# Nanobody side chains at the surface of a DUF1273 protein

How can one binder satisfy exposed backbone, a hydrophobic patch and a scattering of positive charges at once? That is the problem posed by this site on a DUF1273 domain-containing protein from an unclassified Pseudoflavonifractor, where a strand lies beside helices bearing leucine, lysine and arginine. All structures and changes in binding described here are predictions, not measurements.

Target sequence: MSDFSSVESKVEQLISTLLTHHQHVDFLVGRNGDFDLLVTAAIKRWQSQTHSDACSLIWMLPYPTAELQTHLFDFEAYYDDIEVCQTAAQAHPKQAFQIRNREMVERSNLVVFYVAHSHGGAYQTLCYARKRGKALVNLAFPE

Starting nanobody sequence: QVQLQESGGGLVQPGGSLRLSCAASGTISNPLLMGWYRQAPGKERELVASIFEYDNIDYAESVEGRFTISRDNVKNTLYLQMNSLKPEDTAMYYCRDLIRGSWGQGTQVTVSS

In silico complex, binder last:
């Protein structure tokens, strides 16, 4: 992600605007890449700076992991909730992340992407969101 | 509250062009994230294009290269320029504020051979 500062600023603006117009926002996030971590950190900064519980930071996993069990106390202190997508957990591991991603899309009112390439799992999820009529924004520029 | 009003739809032949407009009114002057949707008979409403500010634009594959989303903050208006129209573009087109969730009433686009 070559435009980290610009993307971070746009994410912060989006978070602030959402919380101006809604009494409460659930943010469903992963931990599967730099964008997930960037978004998560921005949400935590907002919570810290405003001292508000008007939003919930929810980490959604495709299945329980050893990392989760090993660091459970720390993760529970960091996230407001941790959820396992049951449908993904029951699927083949190679399909679990796609299933988790589709469940996040279905549950969401707005989906925020960083997808620069017209291929791969993230792109497939973006296409899914468009076809399902979900509100979405892609913060990447096509290459 | 924001009210969204679409205009510019109509009947056009294949290969033709239309420009849809969406005027936003109420207490907001520049919605941050806007989109165009369409719903063809018997199909689900789908996202055609979205724009965040002026420069984060997303297009559905079926319209990329043919449709252009843009906005004019002075007029508080969102546009969809539709070129090289095809019969499969026939649908009711809706403007939406993607932050607030507000929908317009829709404008019909019919591409008839």
């Amino acid at each position: 992600m070559s435009d980290f500062s610009s993307v971070e600023s746009k994410v912060e603006q989006l978070i602030s605007t959402l919380l101006t117009h809604h009494q409460h926002v659930d943010f469903l996030v992963g931990r599967n890449g730099d964008f997930d971590l960037l978004v998560t950190a921005a949400i935590k900064r907002w919570q810290s700076q405003t001292h508000s519980d008007a939003c919930s930071l929810i980490w959604m996993l495709p299945y329980p992991t050893a990392e989760l069990q090993t660091h459970l106390f720390d993760f529970e202190a960091y996230y407001d909730d941790i959820e396992v997508c049951q449908t993904a957990a029951q699927a083949h591991p190679k399909q679990a992340f796609q299933i988790r991603n589709r469940e996040m899309v279905e549950r969401s009112n707005l989906v925020v992407f960083y997808v620069a390439h017209s291929h791969g799992g993230a792109y497939q999820t973006l296409c899914y969101a468009r076809k399902r009529g979900k509100a979405l924004v892609n913060l990447a520029f096509p290459e | 509250q924001v009210q969204l009003q679409e205009s510019g739809g109509g009947l056009v032949q294949p290969g033709g062009s239309l420009r849809l407009s969406c005027a936003a009114s109420g207490t907001i002057s520049n919605p941050l994230l806007m989109g165009w949707y369409r719903q063809a008979p018997g199909k689900e409403r789908e996202l055609v294009a979205s724009i965040f500010e002026y420069d984060n634009i997303d297009y559905a594959e079926s319209v990329e290269g043919r449709f252009t989303i843009s906005r004019d903050n002075v007029k508080n208006t969102l546009y969809l320029q539709m070129n090289s129209l095809k019969p499969e573009d026939t649908a009711m087109y809706y403007c939406r504020d993607l932050i607030r969730g507000s929908w317009g009433q829709g404008t019909q686009v019919t591409v008839s051979s």

Numbering runs sequentially along each chain and follows no antibody scheme. The nanobody's framework and its CDR2 loop meet the target from Arg130 to Phe141, while all three CDR loops reach the target helix carrying Lys10 to His21. Each trial alters the baseline, the best design so far, which is initially the starting nanobody.

1. What follows from changing arginine 96 to lysine in CDR3? Predicted affinity falls sharply, and the swap is dropped. Arg96 only grazes the target's Gly133 and Ala135, yet the lysine variant has no reliable placement on the target. The positive charge is preserved, and such slight contacts do not explain the loss.

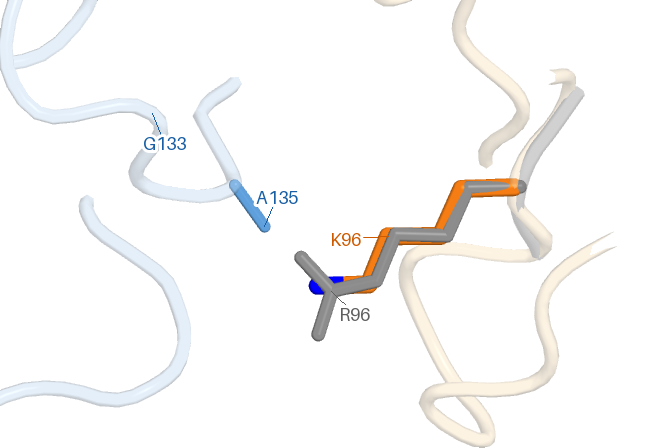
Arginine 96 to lysine, overlaid on the baseline pose, with the old side chain gray, the new one orange and target Gly133 and Ala135 blue. These views use one predicted model apiece and draw its polar contacts as dashes; a bond that most other predictions lack is treated as absent in the text.

2. How does the nanobody fare with asparagine 56 to tryptophan in CDR2? It is predicted to bind far worse, so Asn56 stays. The asparagine hydrogen-bonds to the target's Lys10 and Leu139 backbone and rests against both residues. Tryptophan leaves the binding mode uncertain, probably because an indole cannot reproduce the bonding of a small amide.

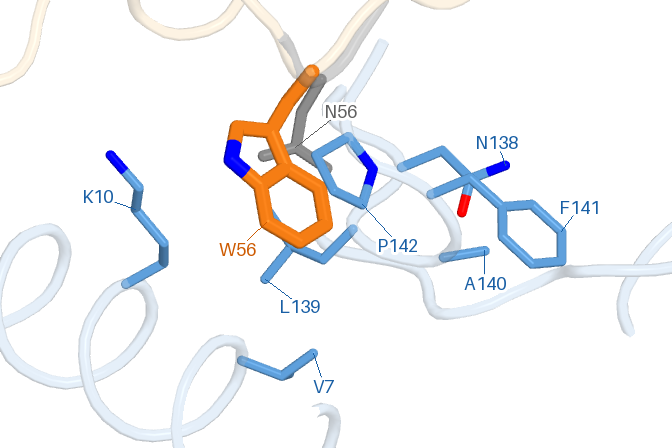
Asparagine 56 to tryptophan, near target Val7, Lys10 and Asn138 through Pro142.

3. What does serine 50 to aspartate do in CDR2? It is predicted to impair binding severely and is set aside. Ser50 hydrogen-bonds to the backbone of target Leu136, whereas the variant yields no dependable complex. A hydroxyl can donate a hydrogen bond and a carboxylate normally cannot, which may matter this close to the strand.

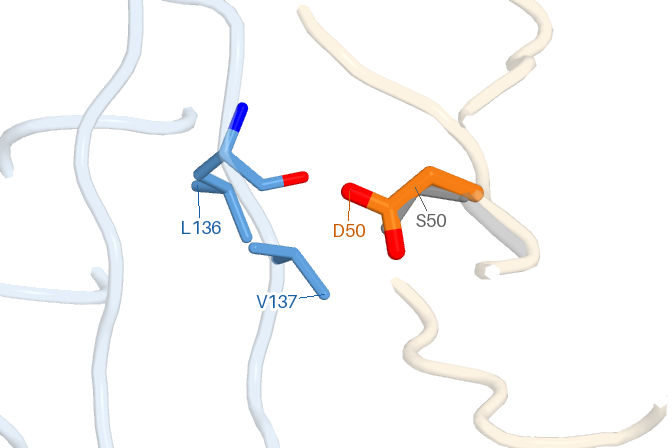
Serine 50 to aspartate, overlaid on the baseline pose beside target Leu136 and Val137.

4. What if CDR2 takes both glutamate 53 to alanine and aspartate 55 to tyrosine? By the model, the nanobody is much less likely to bind, and neither swap is kept. Glu53 hydrogen-bonds to target Gln13, while Asp55 forms a salt bridge with target Lys10 and touches Phe141. Both carboxylates disappear and the variant cannot be placed with confidence, but either swap could be responsible.

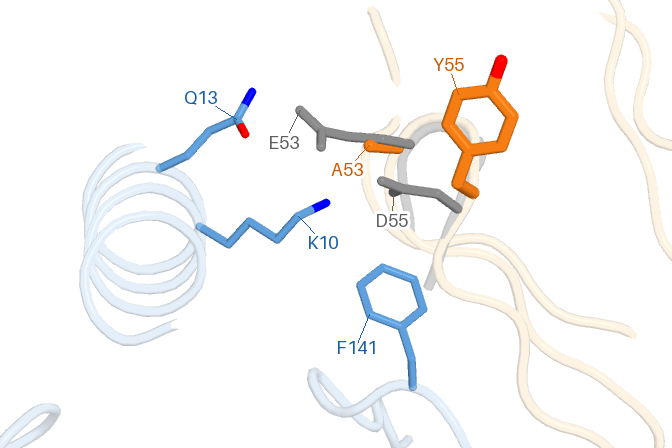
Glutamate 53 to alanine and aspartate 55 to tyrosine, overlaid on the baseline pose with target Lys10, Gln13 and Phe141.

5. How do aspartate 58 to glutamine in CDR2 and arginine 100 to glutamate in CDR3 work together? The modelled interface deteriorates greatly, so the baseline stands. Asp58 pairs with the charge of target Arg130 and lies against Leu136, and Arg100 hydrogen-bonds to target His21. One swap removes a charge and the other reverses one. No convincing complex results, and their effects cannot be separated here.

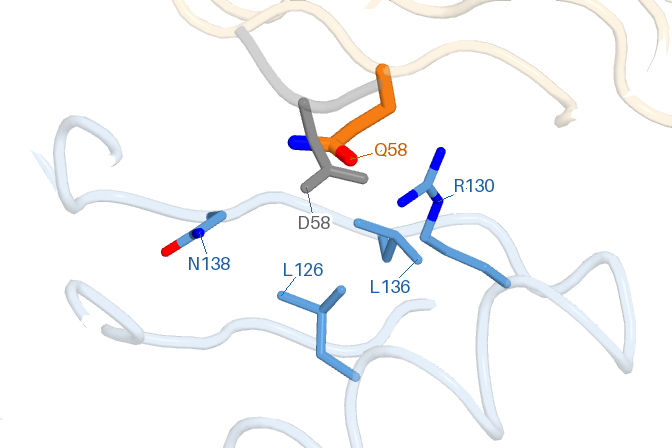
Aspartate 58 to glutamine, with target Leu126, Arg130, Leu136 and Asn138.

6. What comes of tyrosine 59 to tryptophan in CDR2 with isoleucine 99 to histidine in CDR3? Predicted affinity falls steeply, and both are discarded. The Tyr59 backbone hydrogen-bonds to target Arg130. Ile99 nestles against target Thr17, Leu18 and His21 while its backbone bonds to His22. Polar histidine may suit that patch poorly, but the variant's pose is uncertain and the tryptophan could also contribute.

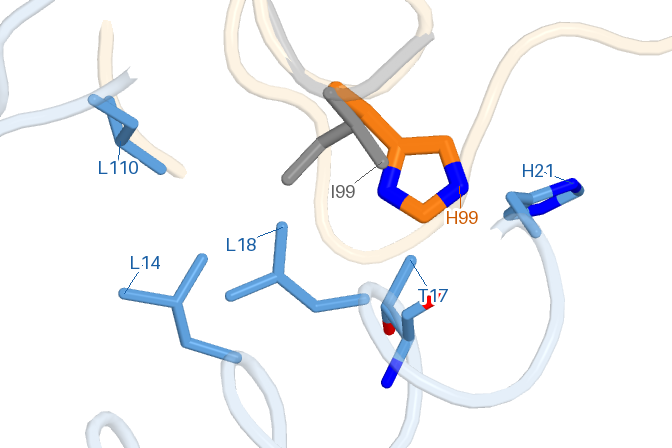
Isoleucine 99 to histidine, overlaid on the baseline pose among target Leu14, Thr17, Leu18, His21 and Leu110.

7. What about isoleucine 99 to proline? This variant is predicted to bind far worse and is not retained. The nanobody adopts a different pose, with Pro99 against target Pro64 instead of the helix around Leu18. Proline restricts the loop, lacks a backbone NH and has less reach than isoleucine, any of which might undo the original fit.

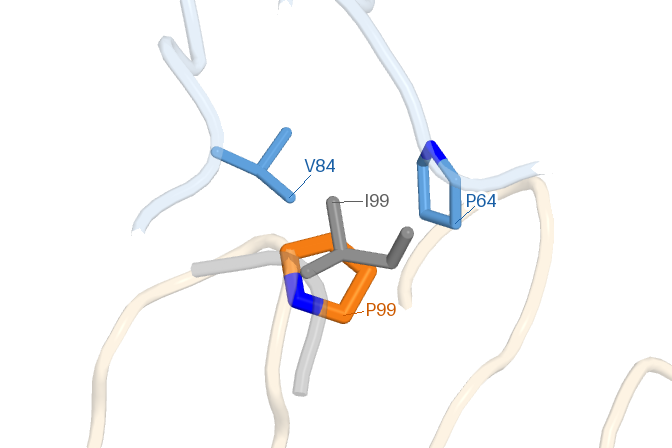
Isoleucine 99 to proline, with the baseline nanobody overlaid on the new pose near target Pro64 and Val84.

8. How does phenylalanine 52 to leucine in CDR2 affect binding? The model makes binding much less likely, so Phe52 remains. Its ring spans target Lys10 and Leu14 on the helix and Val137 and Leu139 at the end of the strand. Leucine gives no trustworthy pose; although hydrophobic, it may be too small to bridge these surfaces.

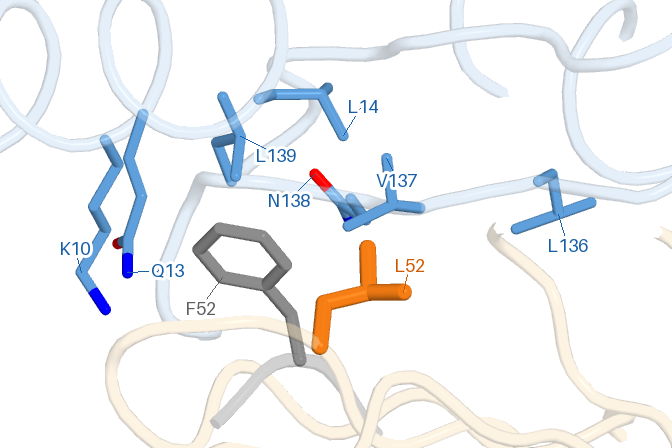
Phenylalanine 52 to leucine, overlaid on the baseline pose with target residues including Lys10, Leu14, Val137 and Leu139.

9. What is the effect of aspartate 58 to asparagine alone? The swap is predicted to impair binding heavily and is dropped. Asparagine keeps roughly the same shape but cannot form the salt bridge with target Arg130, and no reliable complex emerges. Together with the glutamine in trial 5, this suggests that the negative charge matters here.

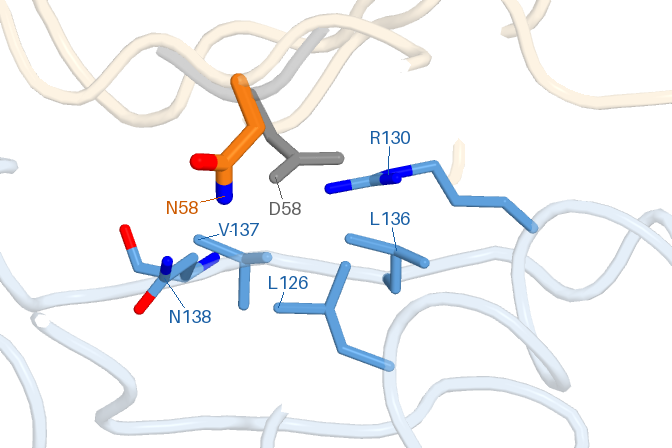
Aspartate 58 to asparagine, overlaid on the baseline pose near target Leu126, Arg130 and Leu136 through Asn138.

10. Where does asparagine 56 to tyrosine lead? Predicted affinity falls a long way, leaving the baseline unchanged. The amide that bonds to the target's Lys10 and Leu139 backbone is gone, and the variant's placement is unresolved. Tyrosine can hydrogen-bond too, but as with tryptophan, its polar group probably sits too far out.

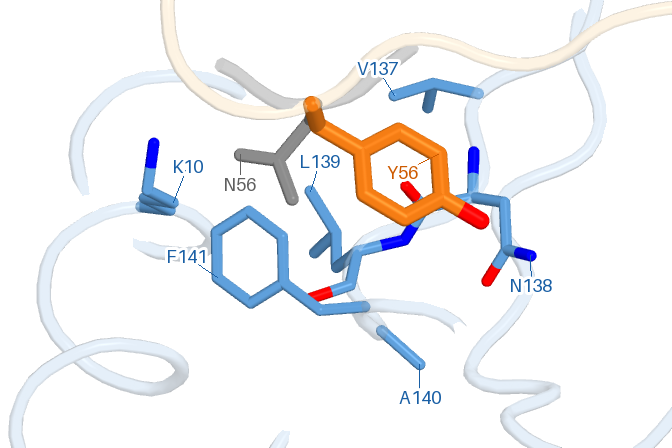
Asparagine 56 to tyrosine, overlaid on the baseline pose beside target Lys10 and Val137 through Phe141.

11. What happens with aspartate 55 to threonine in CDR2 and arginine 100 to threonine in CDR3? Predicted affinity rises, and both swaps enter the baseline. Thr55 gives up the salt bridge to target Lys10 but still touches Phe141. Thr100 stays against target His21 without arginine's hydrogen bond. Elsewhere, the nanobody's Asn56 gains a bond to the target's Asn138 backbone, its Leu32 reaches target Leu14, and its Phe52 loses touch with target Leu139. Compact, neutral side chains may let their neighbours settle better, though neither swap can be credited alone.

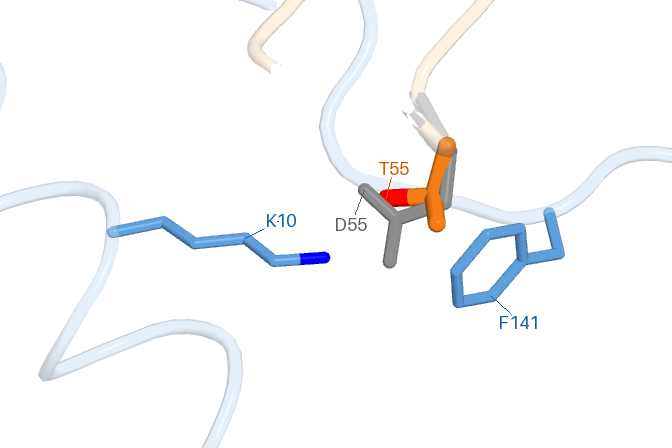
Aspartate 55 to threonine, with target Lys10 and Phe141.

12. How does the baseline respond to leucine 98 to aspartate in CDR3? The modelled interface deteriorates badly, and Leu98 is kept. Leucine rests on target Ala135, whereas the aspartate variant finds no dependable pose. A carboxylate beside a methyl group would probably lose water without gaining a charged partner.

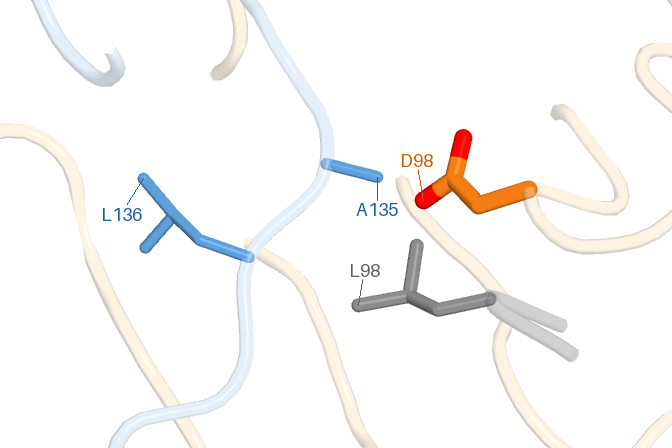
Leucine 98 to aspartate, with target Ala135 and Leu136.

13. What does glycine 101 to leucine do in CDR3? It is predicted to improve binding and joins the baseline. Glycine has no consistent contact with the target, while Leu101 reaches target Asn109. In CDR1, Pro31 takes over from Leu32 against target Gln13 and Thr17, and Leu32 also leaves target Leu14. Framework Tyr37 recovers a hydrogen bond to the target's Lys134 backbone. The benefit may come from the added packing, these adjustments or both.

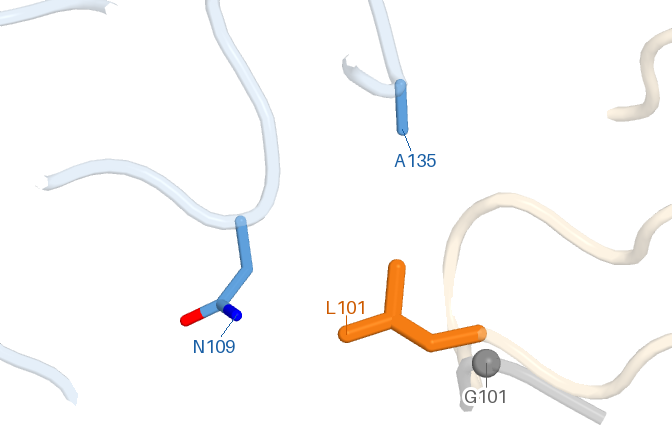
Glycine 101 to leucine, with target Asn109 and Ala135.

14. What results from asparagine 56 to threonine and tyrosine 59 to glycine in CDR2? The nanobody is predicted to bind far worse, so neither carries forward. Position 56 loses its bonds to the target's Lys10 and the backbone of Asn138 and Leu139. Position 59 no longer bonds to target Arg130, and framework Leu47 stops packing against that arginine. Threonine may lack the reach and glycine may loosen the backbone, but their shares of the loss are unknown.

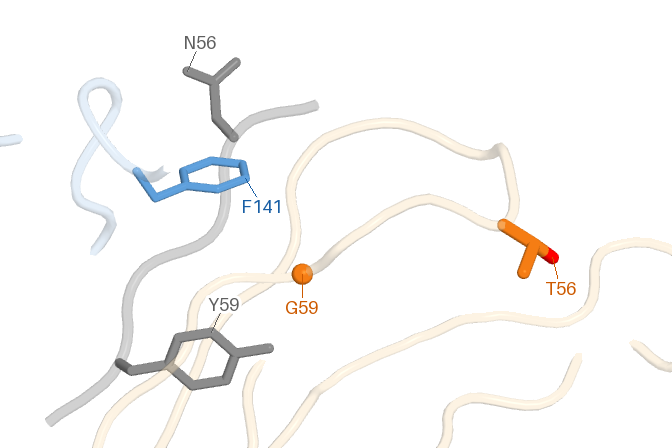
Asparagine 56 to threonine and tyrosine 59 to glycine, with the baseline nanobody overlaid on the new pose near target Phe141.

15. How does isoleucine 99 to leucine turn out? Predicted affinity falls sharply, and Ile99 stays. Leucine retains the packing with target Thr17 and Leu18 and the backbone bond to His22, but trades His21 for Leu14. The nanobody's Pro31 also loses target Thr17. Since the two side chains are isomers, the position of the branch seems important, although these modest shifts do not fully explain so large a drop.

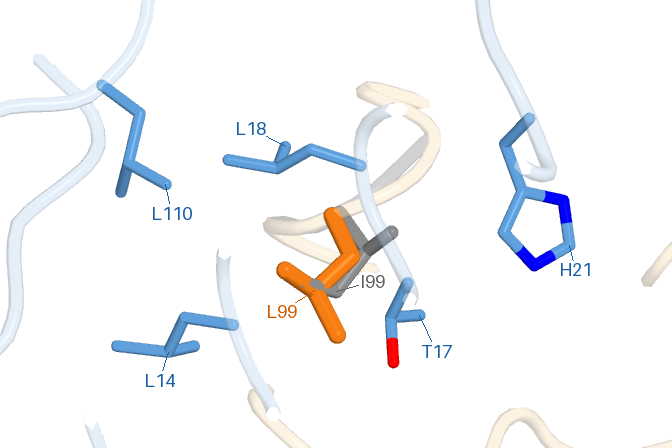
Isoleucine 99 to leucine, among target Leu14, Thr17, Leu18, His21 and Leu110.

16. What if arginine 96 to glycine accompanies isoleucine 99 to leucine? Binding is much less likely by the model, and the pair is rejected. Leu99 again exchanges target His21 for Leu14, and Gly96 lacks arginine's faint contact with target Gly133 and Ala135. The nanobody's Pro31 leaves target Gln13 and Thr17, its Leu32 picks up Gln13, and its Leu47 loses packing with target Arg130. Leu99 is already damaging alone, so the glycine's effect is unclear.

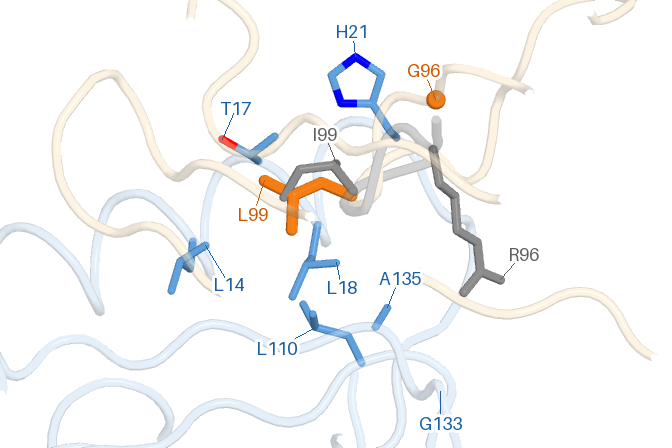
Arginine 96 to glycine and isoleucine 99 to leucine, with target residues including Leu14, Leu18, His21, Gly133 and Ala135.

17. How do tyrosine 59 to aspartate in CDR2 and leucine 98 to phenylalanine in CDR3 fare? The modelled interface deteriorates greatly, and the baseline holds. Phe98 extends beyond target Ala135 to Leu110 and Leu136, while the nanobody's Tyr37 bonds to the target's Gly133 backbone and its Ile57 meets target Val137. However, hydrogen bonds vanish from nanobody positions 59 and 47 to target Arg130, from Ser50 to target Leu136, and from Asn56 to target Lys10. The extra packing apparently cannot repay these losses, whichever swap causes them.

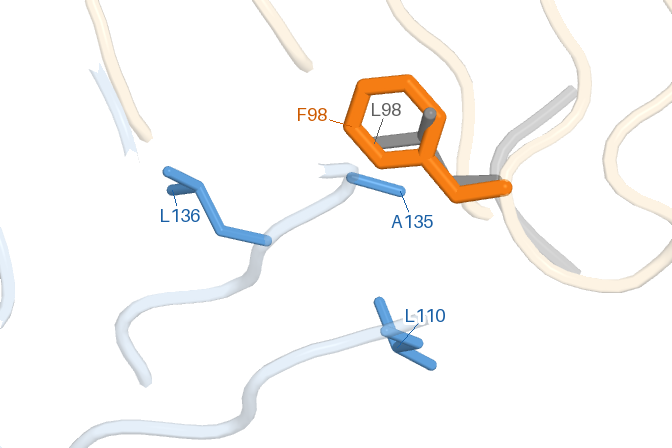
Leucine 98 to phenylalanine, with target Leu110, Ala135 and Leu136.

The best design is that of trial 13, which combines aspartate 55 to threonine, arginine 100 to threonine and glycine 101 to leucine. It is predicted to bind far better than the starting nanobody, and its interface is modelled with confidence.

Final sequence: QVQLQESGGGLVQPGGSLRLSCAASGTISNPLLMGWYRQAPGKERELVASIFEYTNIDYAESVEGRFTISRDNVKNTLYLQMNSLKPEDTAMYYCRDLITLSWGQGTQVTVSS

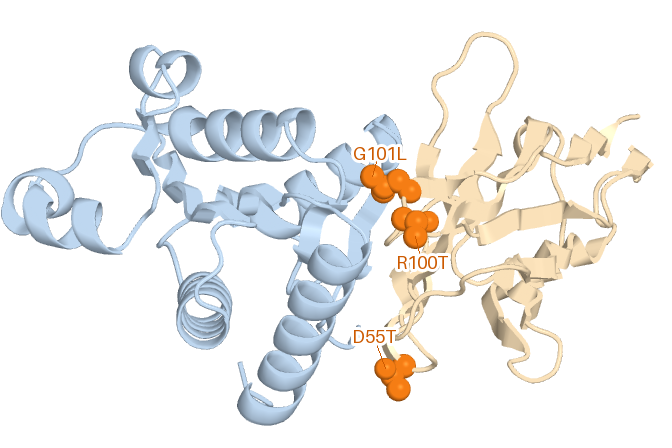
The whole final complex, with the target pale blue, the nanobody pale orange and the side chains that differ from the start as orange spheres.

What does this target want from a binder? Along its strand and the adjoining loop, the predictions favor small hydrogen-bonding side chains, the nanobody's Ser50 and Asn56. They also favor a negative charge at position 58 facing target Arg130, which the backbones of nanobody Leu47 and Tyr59 hold as well. In the final model, framework Tyr37 bonds to target backbone, and Glu44, Glu46 and Glu61 meet target Arg132, Lys131 and Tyr123 respectively, though no trial swaps these residues.

For packing, the predictions favor an aromatic ring at nanobody position 52 between helix and strand, isoleucine specifically at 99 against the helix, and leucines at 98 and 101. Positions 55 and 100 do well as a pair of neutral threonines, so not every salt bridge needs preserving.

The predictions argue against carboxylates at 50 or 98, large rings at 56, a neutral amide at 58, and packing gained at the expense of backbone hydrogen bonds. Even conservative swaps call for caution, since lysine at 96 and leucine at 52 or 99 each sharply lower predicted affinity.